The target was a type II toxin-antitoxin system RelE/ParE family toxin from Parabacteroides.

Target sequence: METLTVRWNNDASDKFIELAQWFETHMGEKAANKFIEGIMHSIELLTTNPQLGFVEPELSGRSKQYRAIIEHKRYKIIYFVENDAIHIADIWNCLQDNSNSKIK

Starting nanobody, numbered sequentially along its chain: QVQLVESGGGLVQAGDSLRLSCAASGLTNGWLFEGWFRQAPGREREFVASIFSSGVIRYGTDSVKGRFAISRDNAKNTMYLQMNSLKPEDTAVYYCAALIPASDGDADLYWGQGTQVTVSS

Structure prediction before any mutation:
């Protein structure tokens, strides 16, 4: 099975770096390490199963059909599929308000 | 085009050391994150170690902490994983991964092809 390429929106790559630090600060070194492992594992699953996530209801009516995959009630990876690629649009901390997301 | 090539794997005995290399080419806009992951047959890919462009280093599991060391030669765009006191449980295909900025402000995730490390008892 061919794997899809993965492109990260700039805000998503920034959020990845921020959240690795956030989990360390608030939940310790092991939590940060599990976050890194979990993000990369979820993205690997998406490259062979792009429909794995659910259509994200909080982003209905936007310019893309955004999907989400949740990791153990801690964060959502927000993505869409376009041009044979997985586009990572944002990463939401499930315990915070995401109204400030730059997703259109 | 960005390309990641791992090298340095092989067959060794328990207690031996190996040094893995991940050479990155085609980097025109720097890098954000580089890491080592490993996958043994029948198991999920496991986070081993990472380095962020800030210099922050993280290790994935307690079983590798203190035995493995990640480093990067920024001039050569080459990441290393020094693996000491190897155990049969370290047997896996080791992959490097990199999140690399593109010219449009987005970033792309790249994986290498993997290098086999086999540790016999």

All structures and changes in binding described here were computed, not measured.

## Variant 1: positions 32 and 109

Changing the nanobody's Leu32 to Gly in CDR1 and Leu109 to Arg in CDR3 was predicted to greatly reduce affinity. In the parent, Leu32 grazed the target's Ser13 and Ile17, while Leu109 lay against Val6 and Met40 and made a backbone hydrogen bond with Val6. The variant could not be placed reliably. A charge may have suited that greasy patch poorly, though either change could have been responsible.

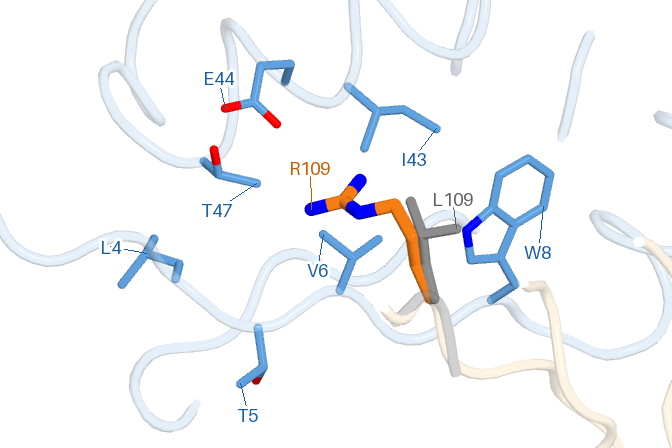
Leu109 to Arg, overlaid on the parent's pose near Val6, Trp8 and Ile43, with the old side chain gray, the new one orange and target residues blue. Throughout, dashed lines are the polar contacts of just the one model drawn; only those that persist from model to model count as bonds in the text.

## Variant 2: positions 33 and 108

With Phe33 to Tyr in CDR1 and Asp108 to Pro in CDR3, the nanobody came out far behind in the prediction. Phe33 had nestled among the target's Phe16, Ile36 and Met40, and Asp108 had formed a salt bridge with its Arg7. No convincing complex emerged, perhaps because a hydroxyl met nonpolar surroundings, or because proline removed the charge and constrained the loop.

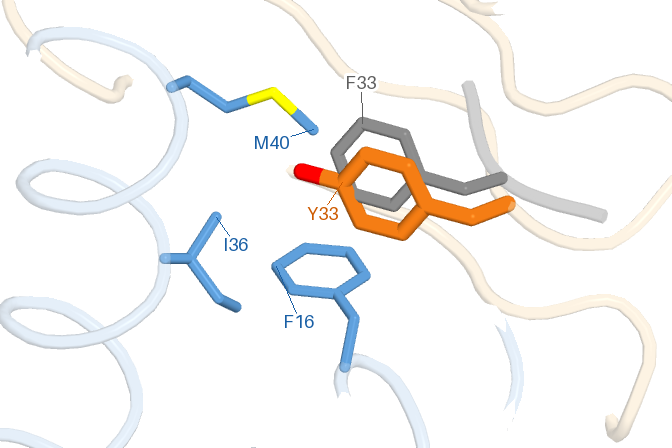
Phe33 to Tyr beside the target's Phe16, Ile36 and Met40.

## Variant 3: position 99

Leu99 to Met, in CDR3, was predicted to weaken binding. Methionine kept leucine's contacts with the target's Trp8 and Ser13 and also reached Phe16, and the nanobody's Glu44 gained a hydrogen bond to the target's His41. These gains did not explain the result, although immobilizing a more flexible side chain may have carried a cost.

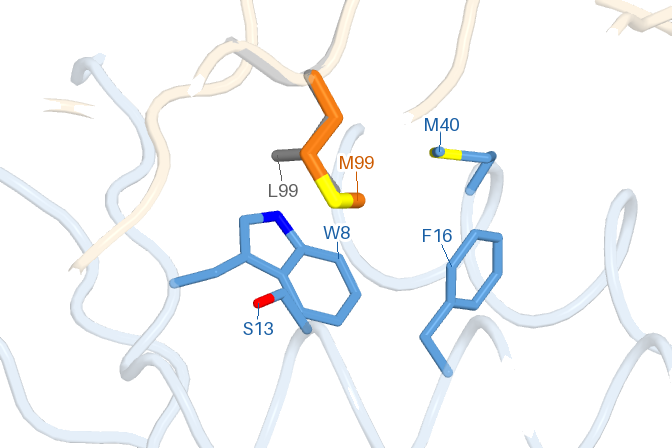
Leu99 to Met near the target's Trp8, Ser13 and Phe16.

## Variant 4: positions 59 and 109

Tyr59 to Arg in CDR2, together with Leu109 to Phe, was expected to reduce affinity. Arg59 retained the backbone hydrogen bond to the target's Asn33, and Phe109 reproduced leucine's contacts with Val6 and Met40. The nanobody's Glu44 lost touch with the target's His41, but little else accounted for the decline.

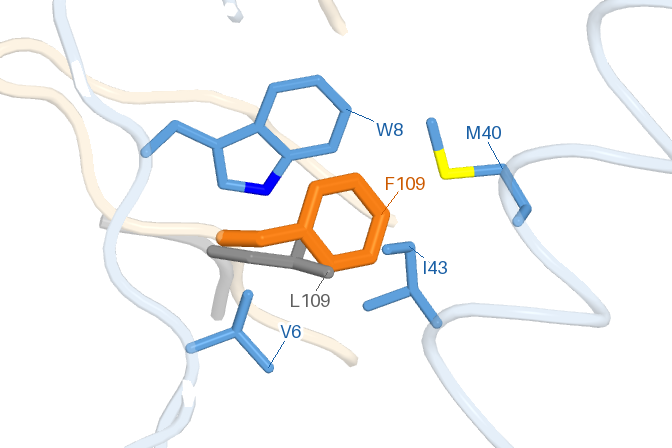
Leu109 to Phe among the target's Val6, Trp8, Met40 and Ile43.

## Variant 5: positions 52 and 99

The variant carrying Phe52 to Ile in CDR2 and Leu99 to Trp was predicted to bind much more weakly. Phe52 had rested on the target's Ile17 and Ile36, and Leu99 on Trp8 and Ser13. The new model gave no dependable arrangement. Tryptophan may have been too bulky beside Trp8, but its effect was not isolated.

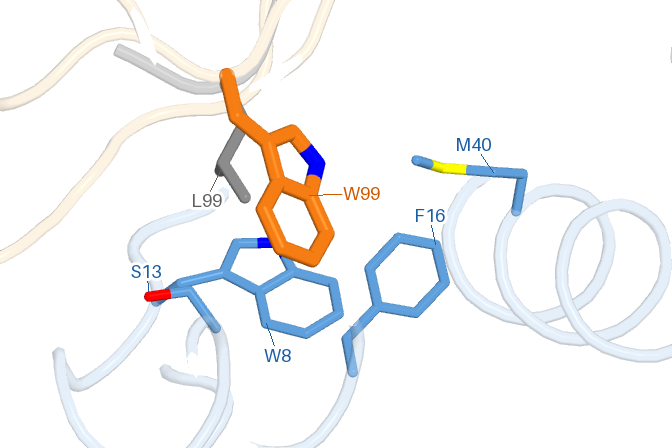
Leu99 to Trp near the target's Trp8, Ser13 and Phe16.

## Variant 6: positions 32 and 50

Leu32 to Tyr and, in CDR2, Ser50 to Thr left the nanobody far behind in the prediction. The original residues only brushed the target, Leu32 at Ser13 and Ile17, and Ser50 at Ile36, yet the variant's placement became uncertain. Such light contacts offered little explanation; the larger side chains might have disturbed the nanobody's own loops.

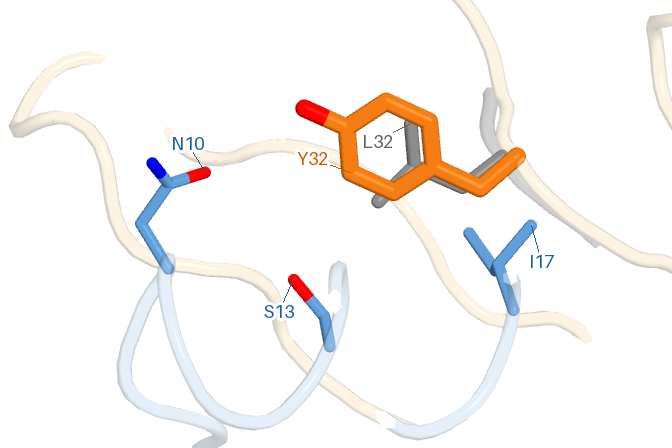
Leu32 to Tyr near the target's Asn10, Ser13 and Ile17.

## Variant 7: positions 52 and 99

Combining Phe52 to Tyr with Leu99 to Asp was expected to reduce affinity sharply. Both changes brought polar groups toward largely nonpolar target surfaces, around Ile17 and Ile36 for the first and Trp8 for the second. No trustworthy binding mode remained. Burying aspartate's charge seemed the likelier penalty, though that was untested.

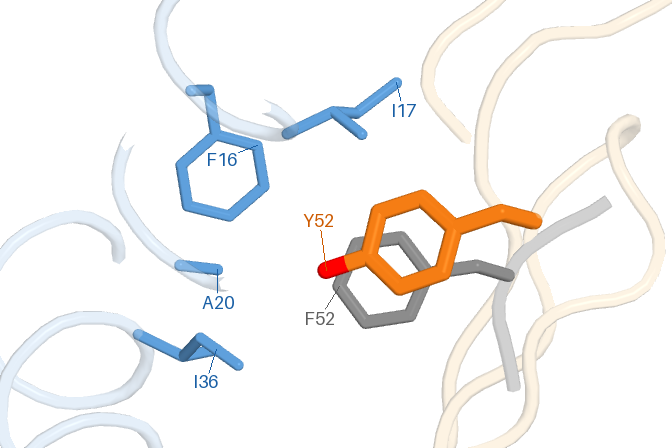
Phe52 to Tyr beside the target's Phe16, Ile17 and Ile36.

## Variant 8: position 109

Leu109 to Val came out behind in the prediction. The shorter side chain touched the target's Trp8 but gave up Val6 and Met40, and the backbone hydrogen bond with Val6 disappeared. The nanobody's Asp106 also lost its hold on the target's Asn9 and Asn10. Although Phe52 and Leu99 gained contacts, CDR3 appeared less well anchored along the target's strand.

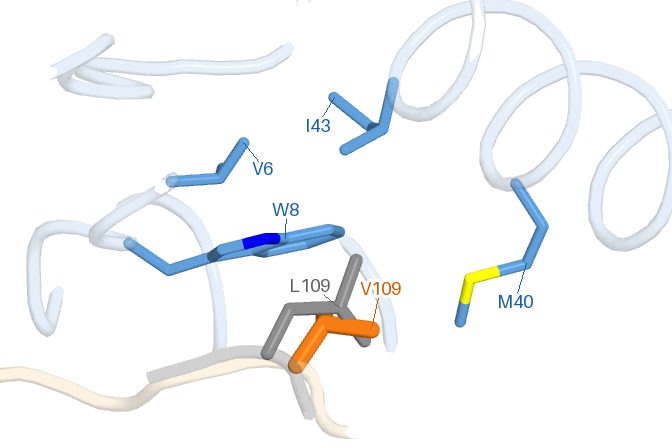
Leu109 to Val among the target's Val6, Trp8 and Met40.

## Variant 9: positions 50 and 107

Ser50 to Gly, paired with Ala107 to Val in CDR3, was predicted to bind more weakly. Gly50 lost serine's faint contact with the target's Ile36. Val107 kept the backbone hydrogen bond with Trp8 and met Ser13, while the nanobody's Leu99 shifted from Ser13 to Phe16. Its Phe33 lost the target's Phe16 and Ile36, suggesting a disturbed hydrophobic core.

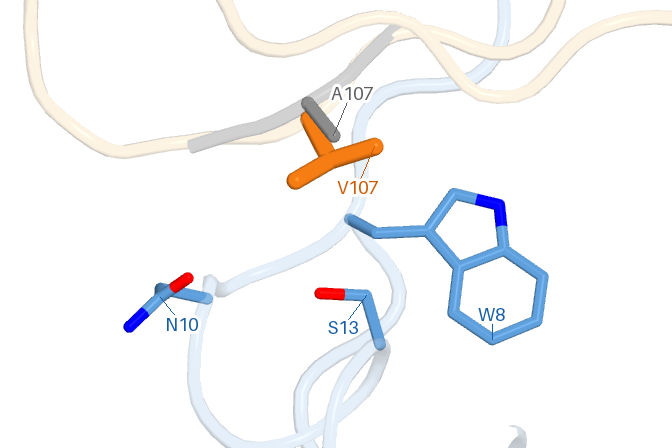
Ala107 to Val near the target's Trp8, Asn10 and Ser13.

## Variant 10: positions 58 and 105

Changing Arg58 to Ala in CDR2 and Gly105 to Leu in CDR3 was expected to reduce affinity greatly. Arg58 had formed a salt bridge with the target's Glu24, and Gly105 had skimmed Asn10. The complex was no longer well defined. Alanine could not supply that charge pair, and leucine may have restricted a turn that needed glycine's flexibility.

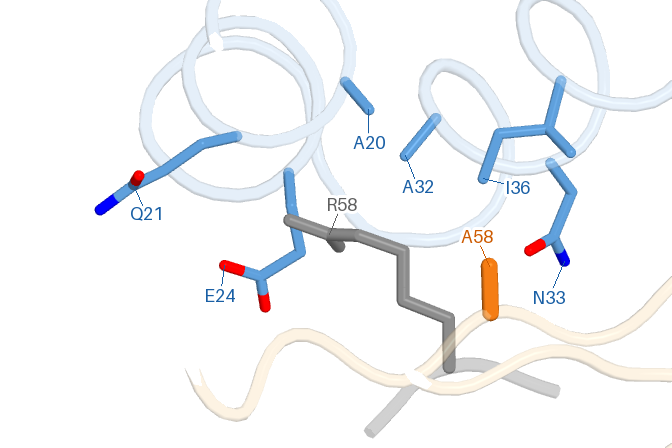
Arg58 to Ala near the target's Ala20, Gln21 and Glu24.

## Variant 11: positions 59 and 108

With Tyr59 to Thr and Asp108 to Glu, the nanobody was predicted to bind more tightly, and it became the parent. Thr59 preserved the backbone hydrogen bond to the target's Asn33, and Glu108 the salt bridge with Arg7. The nanobody's Asp106 actually lost contacts with the target's Arg7, Asn9 and Asn10. Glutamate's longer reach may have eased the charge pairing, but the contacts did not establish which change helped.

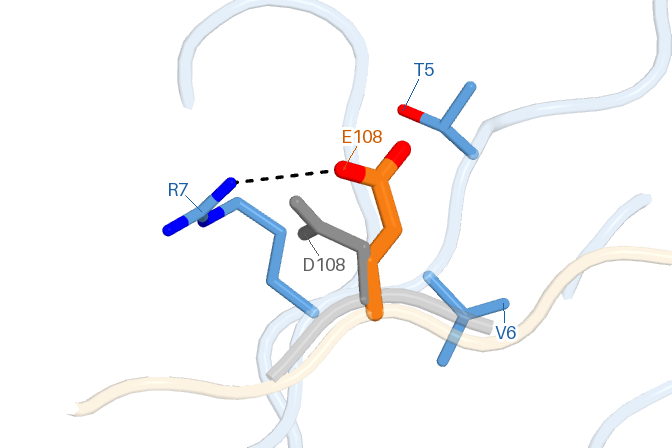
Asp108 to Glu beside the target's Thr5, Val6 and Arg7.

## Variant 12: positions 33 and 58

Phe33 to Leu with Arg58 to Pro came out behind the new parent in the prediction. Leu33 still met the target's Phe16 but no longer reached Ile36 or Met40. Pro58 surrendered the Ala20 contact and Glu24 salt bridge, merely grazing Glu29. The nanobody's Phe47 also lost its backbone hydrogen bond to the target's Glu37, and Lys65 its salt bridge with Glu29, so the loosening apparently spread.

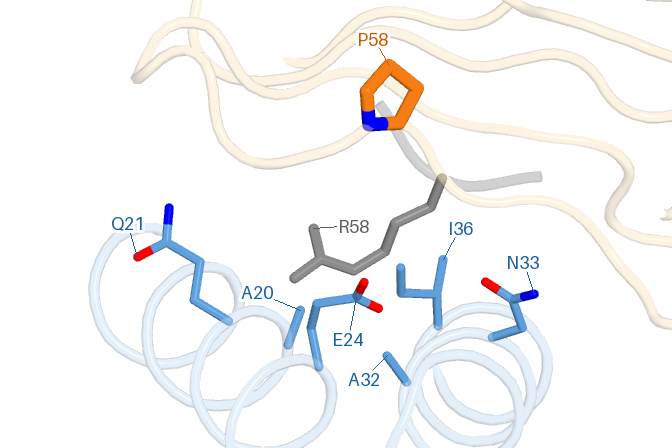
Arg58 to Pro near the target's Ala20, Glu24 and Asn33.

## Variant 13: positions 106 and 108

Asp106 to Glu and Glu108 to Tyr, both in CDR3, were together predicted to weaken binding considerably. Glu106 kept its contact with the target's Trp8 and gained a salt bridge with Arg7. Tyr108 lay against Thr5 and Arg7, exchanging its salt bridge for a hydrogen bond. The richer contacts did not explain so large a drop, though the acid's exact position may have mattered.

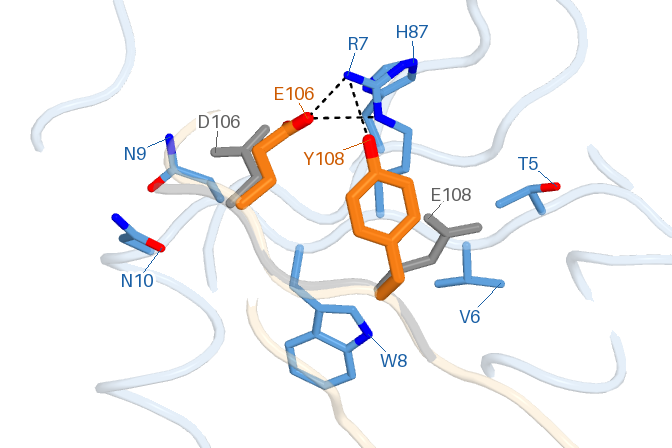
Asp106 to Glu and Glu108 to Tyr along the target's Thr5, Arg7 and Trp8.

## Variant 14: position 109

Leu109 to Thr was expected to enhance affinity, and was carried forward. Threonine kept the backbone hydrogen bond with the target's Val6, traded the Met40 contact for Ile43, and added a hydrogen bond to Trp8. Similarly shaped valine had fared worse in an earlier parent, which suggested that the hydroxyl mattered more than small size.

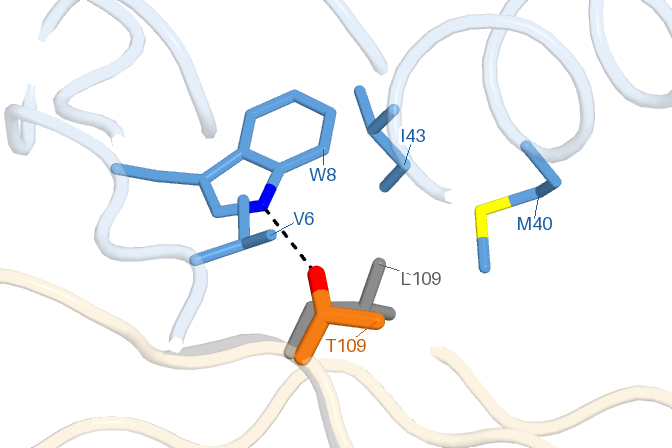
Leu109 to Thr among the target's Val6, Trp8 and Ile43.

## Variant 15: positions 52 and 99

Phe52 to Val together with Leu99 to Ile came out ahead in the prediction and became the parent. Phe52 had by then covered the target's Phe16, Ile17 and Ile36, whereas valine only brushed Ile17. Ile99 kept Trp8 and exchanged Ser13 for Phe16. Methionine had also reached Phe16 without benefit, so that contact alone was no explanation. Isoleucine's branched shape may have fitted better, but neither change was tested separately.

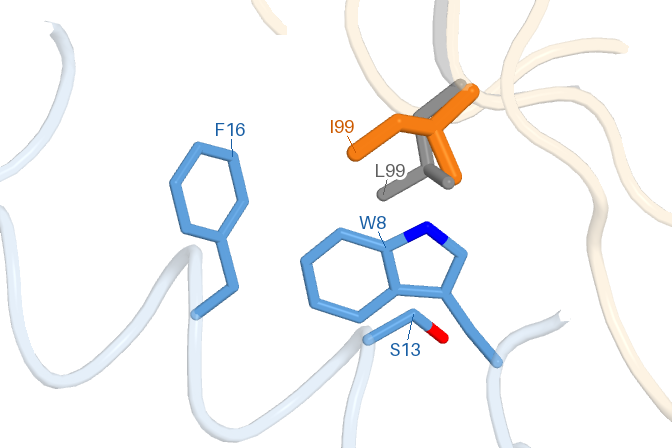
Leu99 to Ile beside the target's Trp8, Ser13 and Phe16.

## Variant 16: positions 33 and 52

The variant with Phe33 to Ile and Val52 to Ala was predicted to bind far more weakly. Neither new residue touched the target consistently, forfeiting Phe16 and Ile36 at position 33 and the light Ile17 contact at 52. The nanobody's Phe37 reached the target's Ile36, but Asp62 lost a salt bridge with Lys30 and Thr109 lost Ile43. Shrinking both side chains probably left the hydrophobic center underfilled.

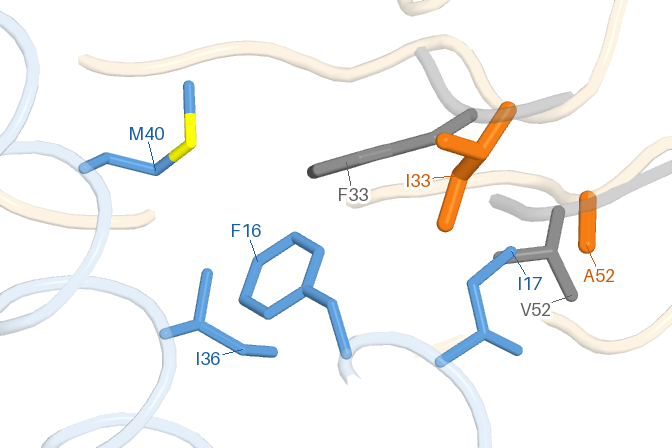
Phe33 to Ile and Val52 to Ala facing the target's Phe16, Ile17 and Ile36.

## What the target wants

The best design was variant 15, which came out far ahead of the start in the prediction. It carried Phe52 to Val, Tyr59 to Thr, Leu99 to Ile, Asp108 to Glu and Leu109 to Thr.

Final sequence: QVQLVESGGGLVQAGDSLRLSCAASGLTNGWLFEGWFRQAPGREREFVASIVSSGVIRTGTDSVKGRFAISRDNAKNTMYLQMNSLKPEDTAVYYCAAIIPASDGDAETYWGQGTQVTVSS

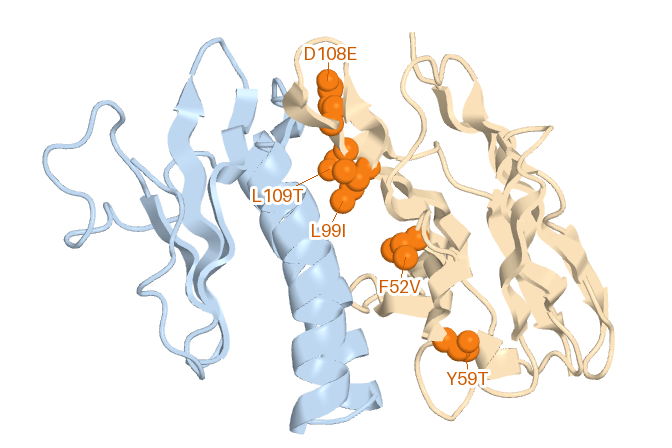
The final complex, with the target pale blue, the nanobody pale orange and the changed side chains as orange spheres.

The predictions favored a nonpolar center, with the nanobody's Phe33 on the target's Phe16 and Ile36, Ile99 on Trp8 and Phe16, and framework Phe37, Phe47 and Trp111 covering Ile36 and Met40. Position 52 could be as small as valine, at least alongside Ile99.

Along the target's strand, they favored backbone hydrogen bonds from the nanobody's 107 and 109 to Trp8 and Val6, threonine at 109 for its bond to Trp8, and acids at 104 and 108 facing Arg7. Around the rim, the nanobody's Arg45, Arg58 and Asp62 paired with the target's Glu44, Glu24 and Lys30, while position 59 held Asn33 through its backbone.

They disfavored methionine at 99 and valine at 109. Replacing Phe33 or Arg58, removing the acid at 108, altering Leu32 or Ser50, and putting bulk or charge at 99 or 109 also looked unwise, although that evidence came only from paired changes.